# Mutating a minibinder against Flavobacterium TonB

The starting design, an 80-residue minibinder, lay with a short strand and three helices against the energy transducer TonB from an unclassified Flavobacterium, possibly a single domain of that protein. All structures and outcomes here were computationally predicted, and none was tested by experiment.

Target: MKNFLILILMCFAQNVFSQTLPKVDPNSSNIEAPISSIITYSDDNADNMVYDKSAVEIKPEFPGGQQKLDLFINQNYNLTDPLASKGKIYVTFTIEKDGSLTDIKLLRDFGYGSGKEVIRILKTAPKWIPAKQNGKNLRVKNAIMILIE

Starting design: NVVTKDLDQLMYEALYEDDDFDEDDLLAMIIMNASILRDLMNSRDGRNKNYRKQLRVLRRKRRKLIILIRKLIRKIRRRQ

Backbone model:
Amino acid sequence: MKNFLILILMCFAQNVFSQTLPKVDPNSSNIEAPISSIITYSDDNADNMVYDKSAVEIKPEFPGGQQKLDLFINQNYNLTDPLASKGKIYVTFTIEKDGSLTDIKLLRDFGYGSGKEVIRILKTAPKWIPAKQNGKNLRVKNAIMILIE
Amino acid sequence: NVVTKDLDQLMYEALYEDDDFDEDDLLAMIIMNASILRDLMNSRDGRNKNYRKQLRVLRRKRRKLIILIRKLIRKIRRRQ
Repeated sequence: MKNFLILILMCFAQNVFSQTLPKVDPNSSNIEAPISSIITYSDDNADNMVYDKSAVEIKPEFPGGQQKLDLFINQNYNLTDPLASKGKIYVTFTIEKDGSLTDIKLLRDFGYGSGKEVIRILKTAPKWIPAKQNGKNLRVKNAIMILIE
Repeated sequence: NVVTKDLDQLMYEALYEDDDFDEDDLLAMIIMNASILRDLMNSRDGRNKNYRKQLRVLRRKRRKLIILIRKLIRKIRRRQ
């Protein structure tokens, strides 16, 4: 019943994408002041939003890039069961302003303890290079597919 | 051997390079897009200039996901 589940999720996601919780912004930015006197009101310094990776100017990355990430996971993947040697694992995590990973969640795995193993590996990762925009580090939610083969 | 791809890379390959993708790839993309949208709506800050930019990005990804859903439905129908 994967096809039916996909159709239900798309109907649900379509409602979420069209979600128009009150269209009227609160008047939290109503204050009008001379430009020189309002510079200290920039929200950029207090920005705690979690960004989509494609919405940031400078994207976060593992130290040394994608090939080093692949090598890191490969070298630390300790499952020896032949059934754990081929499959796809999908994970999400937040890359914080300091490069640490938080909120590491398994979306799907292929069984045999594969998802738990990848979560363990990611918890041991070195700090990533964080996202940056306008000279400031940003929090980014990242999602990857990990192919074990 | 281990290969990683971010979900944006998977989406690009599925849309523009005729790469094969499966139901699990698409579901992961949908869940991720919905998760970020939920976080954006919970943090709703009309003063944050990046809020509107992120909303536009997520809407653009939604349109791309609809295209991929149609491709997947056609692929499933051909197997039947």

The binder's strand paired with the target's strand at M145, L147 and E149. Helix 2 crossed target Y90, R108 and K141, while helix 3 reached target Y51 and D52. Below, mutated residues always belong to the binder, and the partners they contact belong to the target.

## Round 1

M32->L changed a helix 2 residue lying against K141, N142 and A143, alongside R47->T, Y51->T and L72->K at sites with little contact. The set left predicted binding about where it was. In a shifted pose, L32 met L107 and A143, perhaps exchanging one hydrophobic fit for another.

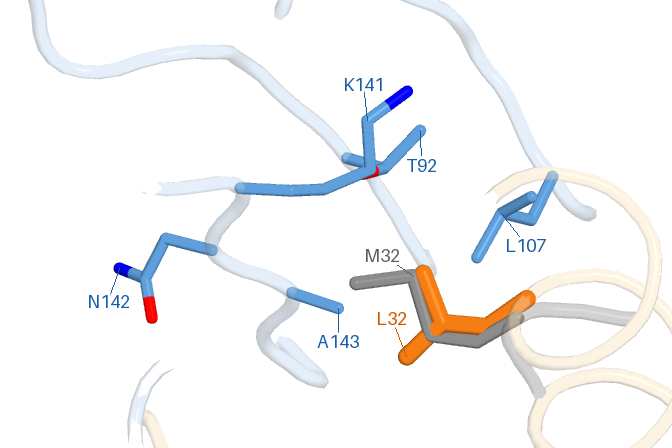
M32->L near target L107, K141 and A143, with the old side chain gray, the new one orange and target residues blue. Here and below, any dashes link polar atoms that lie close in one sampled model; the text goes by what most predictions agree on, which may be fewer bonds.

## Round 2

L7->S and L10->P altered helix 1, which rested on A143 and M145; I31->L and R44->W replaced residues grazing the target. When binding was modelled, the mutations hurt it. The pose moved and P10 lost M145. Proline, which disfavors helices, was a possible but unisolated cause.

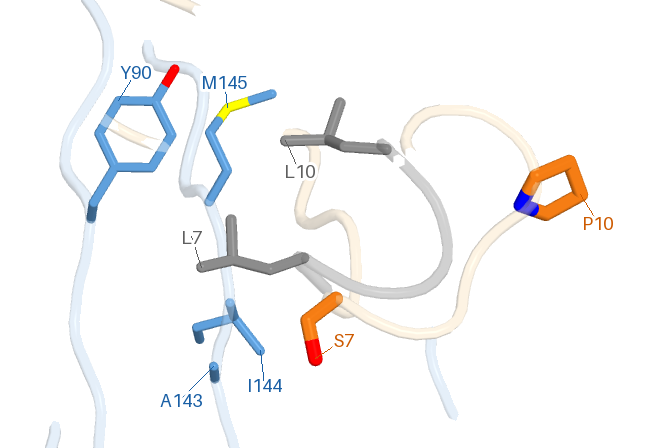
L7->S and L10->P near target A143 and M145.

## Round 3

L7->E replaced the leucine on A143, while in helix 2 L37->I and D39->N changed partners of F17 and K141. D45->Y lay in a free loop position. With these in place, predicted binding was about the same. E7 paired with K53 but approached acidic D52, possibly offsetting effects, and the binder shifted.

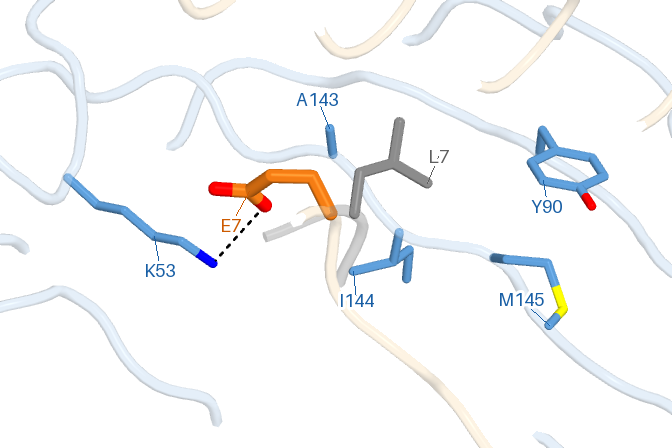
L7->E near target K53 and A143.

## Round 4

In the loop before helix 3, R47->S changed an unengaged residue and N50->D one hydrogen-bonded to Y51 and Q133. The pair did not move predicted binding. D50 kept the bond to Y51, suggesting that Q133 was dispensable.

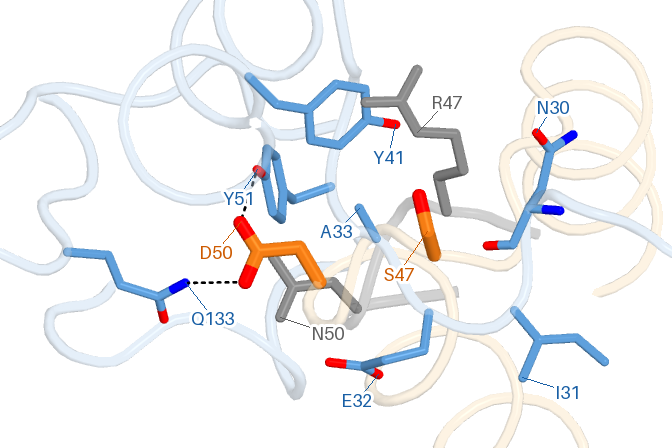
N50->D and R47->S near target Y51 and Q133.

## Round 5

D24->E lengthened a helix 2 acid touching Y90 and R108. N33->L, N48->G and I76->V changed neighbors of F17, M49 and N3, respectively. Modelled binding was neither helped nor hurt. E24 retained the R108 salt bridge and L33 stayed on F17, so the swaps probably preserved what mattered.

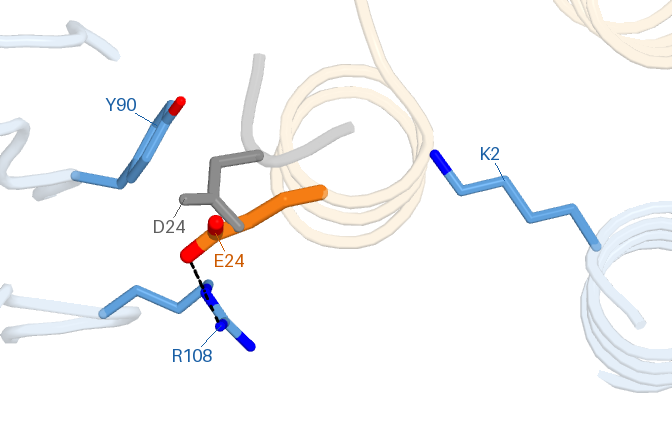
D24->E near target Y90 and R108.

## Round 6

L7->M altered the A143 contact, and D25->N neutralized a helix 2 partner of K88 and Y90. In helix 3, L58->H replaced a residue on D52, and I66->L an unengaged one. The binder was predicted to bind about as before. M7 extended to I144 and M145, perhaps compensating for the lost K88 salt bridge.

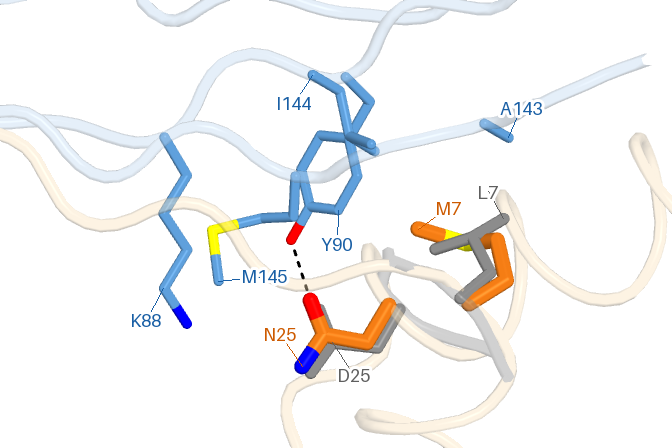
L7->M and D25->N near target K88, Y90 and M145.

## Round 7

S35->Q replaced a helix 2 serine hydrogen-bonded to K141, and R62->K a helix 3 arginine lying on F17. The pair improved predicted binding and was carried forward as the best design so far. K62 donated hydrogen bonds to the backbone of V16, F17 and Q19, while Q35 only brushed K105. The pose also shifted, bringing binder M32 onto Y90; either change may have contributed.

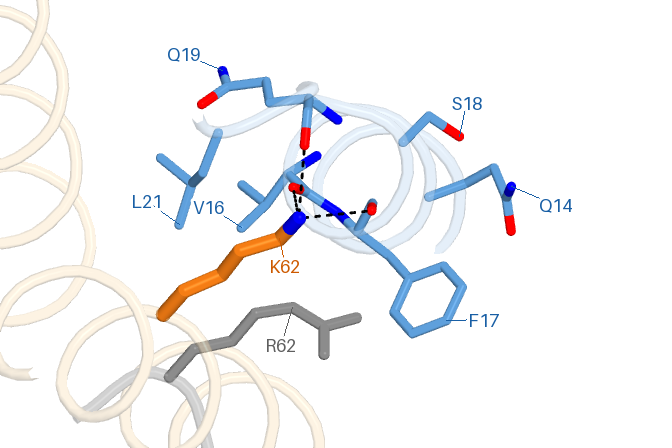
R62->K near target V16, F17 and Q19.

## Round 8

Helix 2 received D24->E opposite R108, A28->G against Y90, and I36->V against T92, K141 and A143. In helix 3, Q54->M replaced a residue touching M49 and Y51 and bonding to nearby backbone. Together they helped computed binding, and all four joined the best design so far.

M54 stayed on M49 and Y51, a surface suited to its nonpolar chain. Binder I31, M32 and Q35 gained L107, I144 and T92, respectively. Smaller residues may have let helix 2 settle closer, although no mutation was tested alone.

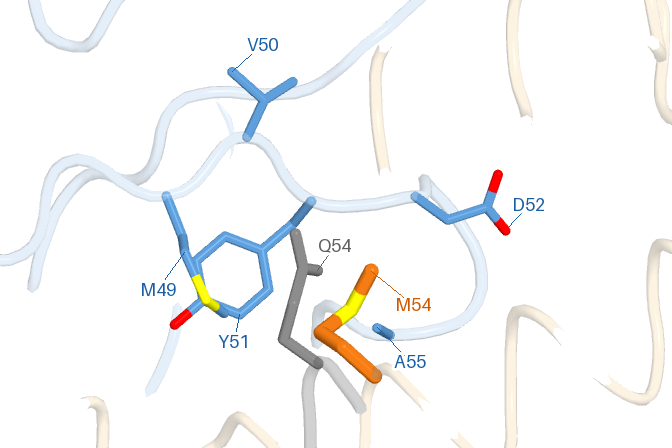
Q54->M near target M49 and Y51.

## Round 9

E24->F removed the acid paired with R108, and L55->M changed a helix 3 residue grazing L21. With both in place, predicted binding was essentially unchanged. F24 lay against R108 and bonded to it through the backbone, possibly substituting for the salt bridge.

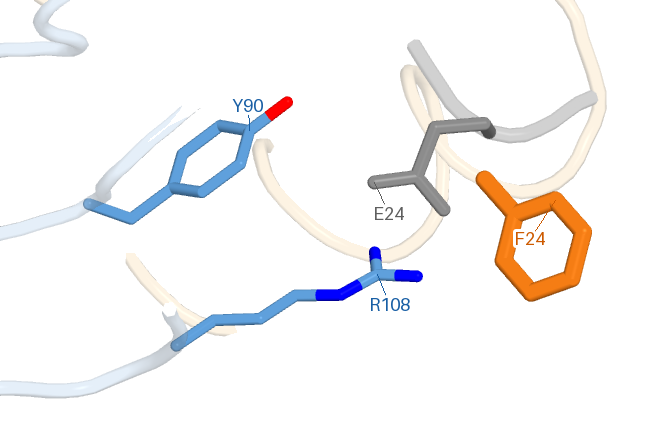
E24->F near target Y90 and R108.

## Round 10

E24->R reversed the charge facing R108, and K61->T removed helix 3's salt bridge to D52. D8->T and I69->V changed marginal contacts. The set severely impaired predicted binding. R24 sat near another positive charge, and T61 no longer reached D52. Since phenylalanine had been tolerated at 24, repulsion or the loss at 61 seemed likelier causes than the missing R108 salt bridge.

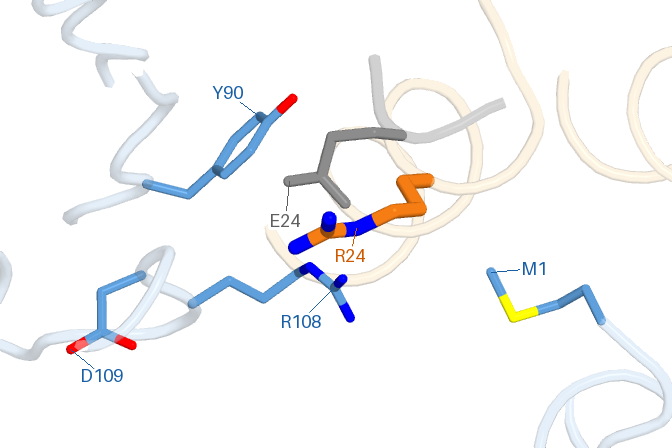
E24->R near target R108 and D109.

## Round 11

Q9->Y changed a helix 1 residue skimming Q66, and L58->K a helix 3 residue now clear of the target. Modelling showed neither benefit nor harm to binding. Neither replacement held a contact, which probably explained the tolerance.

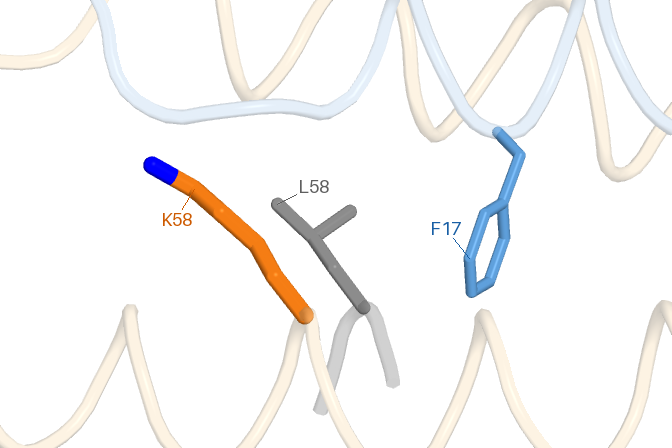
L58->K near target F17.

## Round 12

N1->S, V3->E and D6->S altered strand residues engaging N74 and E149, L147, and K53, respectively; L58->I changed a free position. The binder was expected to bind much the same. Although the K53 salt bridge disappeared and E3 approached acidic E149, backbone pairing survived, apparently mattering more than these side chains.

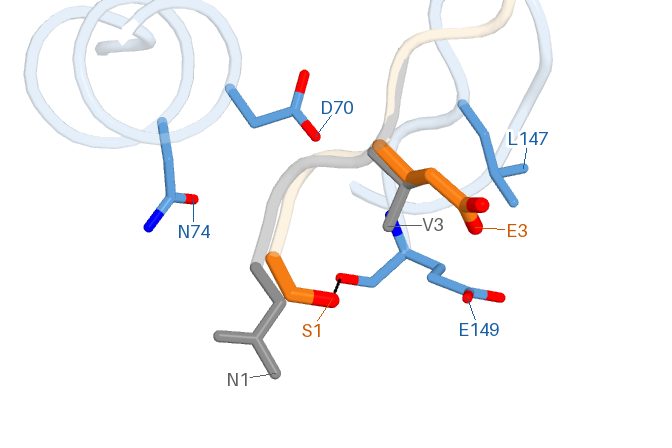
N1->S and V3->E near target L147 and E149.

## Round 13

In helix 2, D25->M replaced the acid paired with K88, and G28->L enlarged a residue just touching Y90. Predicted binding fell sharply. L28 pressed on Y90 and L107, the pose shifted, and binder I31 and M32 lost L107 and Y90, respectively. Because losing the K88 salt bridge had been tolerated in round 6, crowding at 28 was the likelier explanation.

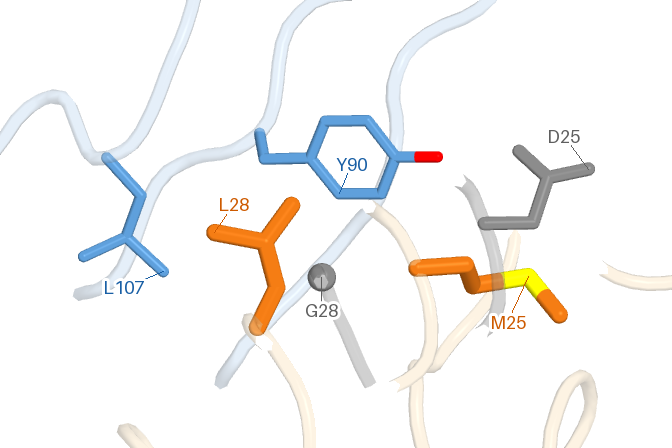
G28->L and D25->M near target Y90 and L107, with the old binder laid onto the new pose.

## Round 14

I31->L and M32->F changed adjacent helix 2 residues, both on L107, with the methionine also reaching Y90, A143 and I144. The pair greatly hurt modelled binding. F32 retained only A143, and the displaced helix lost contacts at positions 35 and 36. A rigid ring may have fitted worse than methionine or leucine, although I31->L had also featured in round 2's decline.

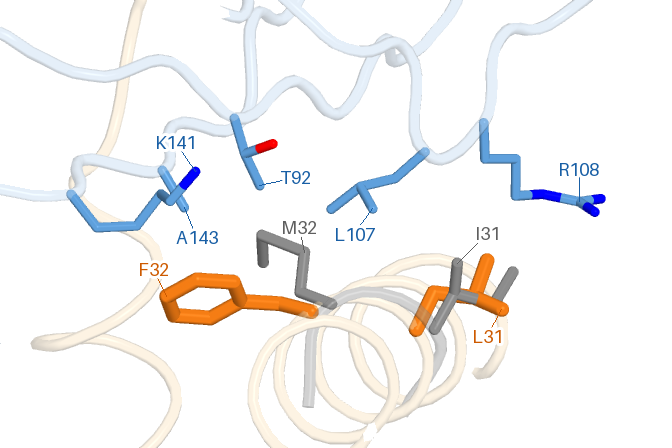
M32->F and I31->L near target L107 and A143, with the old binder laid onto the new pose.

## Round 15

Late in helix 3, I69->V changed a residue grazing L9, and I73->N one resting on I6. With these mutations, predicted binding held level. Neither new residue kept a contact, suggesting that this end contributed little.

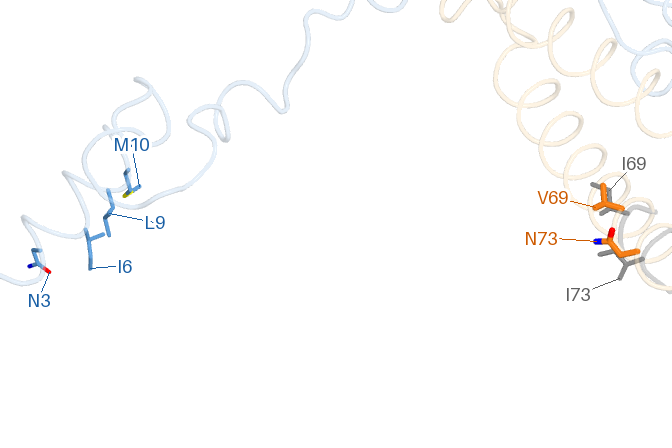
I73->N and I69->V near target I6 and L9.

## Round 16

S43->L replaced a helix 2 serine bonded to V50's backbone. D45->E and V57->M changed neighbors of M49 and D52, and R38->H an unengaged residue. The set impaired predicted binding. L43 met M49 without that hydrogen bond, and binder L40 lost its contact with Y51, as did N50 its hydrogen bond. This disturbed polar network may have been responsible.

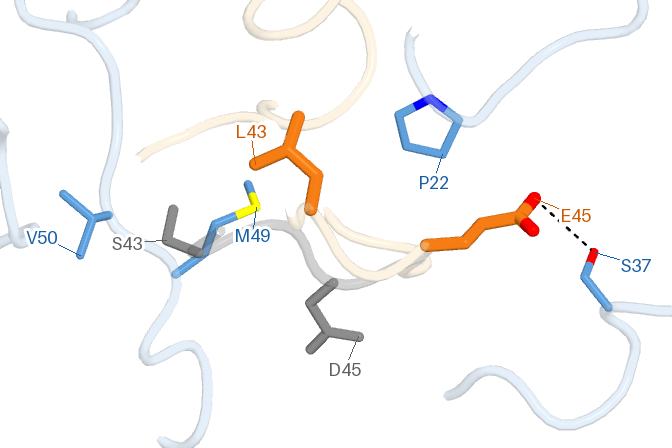
S43->L and D45->E near target M49 and V50, with the old binder laid onto the new pose.

## Round 17

N1->Y and V3->R changed strand residues paired with E149 and L147, while Q9->T and L55->S altered glancing contacts. Computed binding neither rose nor fell appreciably. The strand pairing persisted, again suggesting little dependence on these side chains.

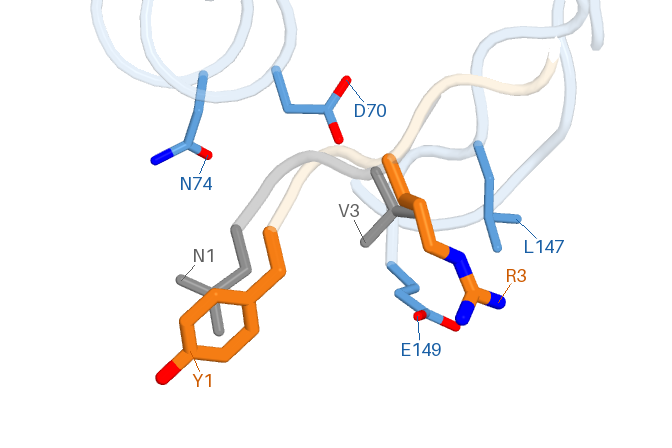
N1->Y and V3->R near target L147 and E149.

## Round 18

L27->F enlarged a helix 2 residue skimming R108, and R59->L replaced an unengaged helix 3 residue. The binder was predicted to bind about equally well. F27 lay against R108, but this added contact brought no evident gain.

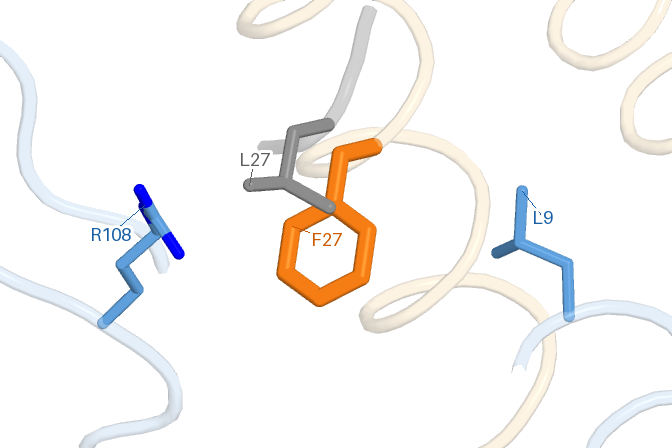
L27->F near target L9 and R108.

## What the predictions favored

The best design overall came from round 8 and carried D24->E, A28->G, S35->Q, I36->V, Q54->M and R62->K. Its interface was confidently modelled, and its predicted binding exceeded that of the start.

Final design: NVVTKDLDQLMYEALYEDDDFDEEDLLGMIIMNAQVLRDLMNSRDGRNKNYRKMLRVLRRKKRKLIILIRKLIRKIRRRQ

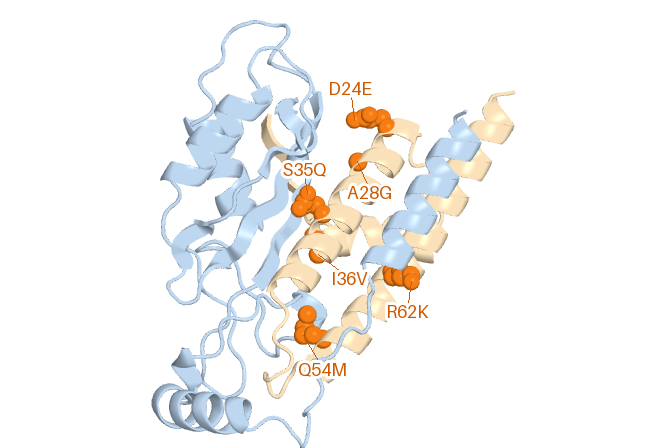
The final complex, with the target pale blue, the binder pale orange and side chains differing from the start as orange spheres.

The predictions favored a binder strand paired along target M145 to E149, with considerable side-chain freedom at positions 1 and 3. On helix 2, they favored a small residue at 28 and aliphatic residues at 31 and 32 over target Y90 and L107, with glutamine at 35 and valine at 36. Position 24 accepted an acid or an aromatic ring opposite target R108. Around target M49 to D52, the preferred design had a hydrogen-bonding serine at 43, methionine at 54 and lysine at 61; another lysine, at 62, met target F17.

Because mutations came in groups, the cautions remained inferences. The predictions argued against proline at 10, positive charge at 24, bulk at 28, a ring at 32, and removing the polar contacts at 43 and 61.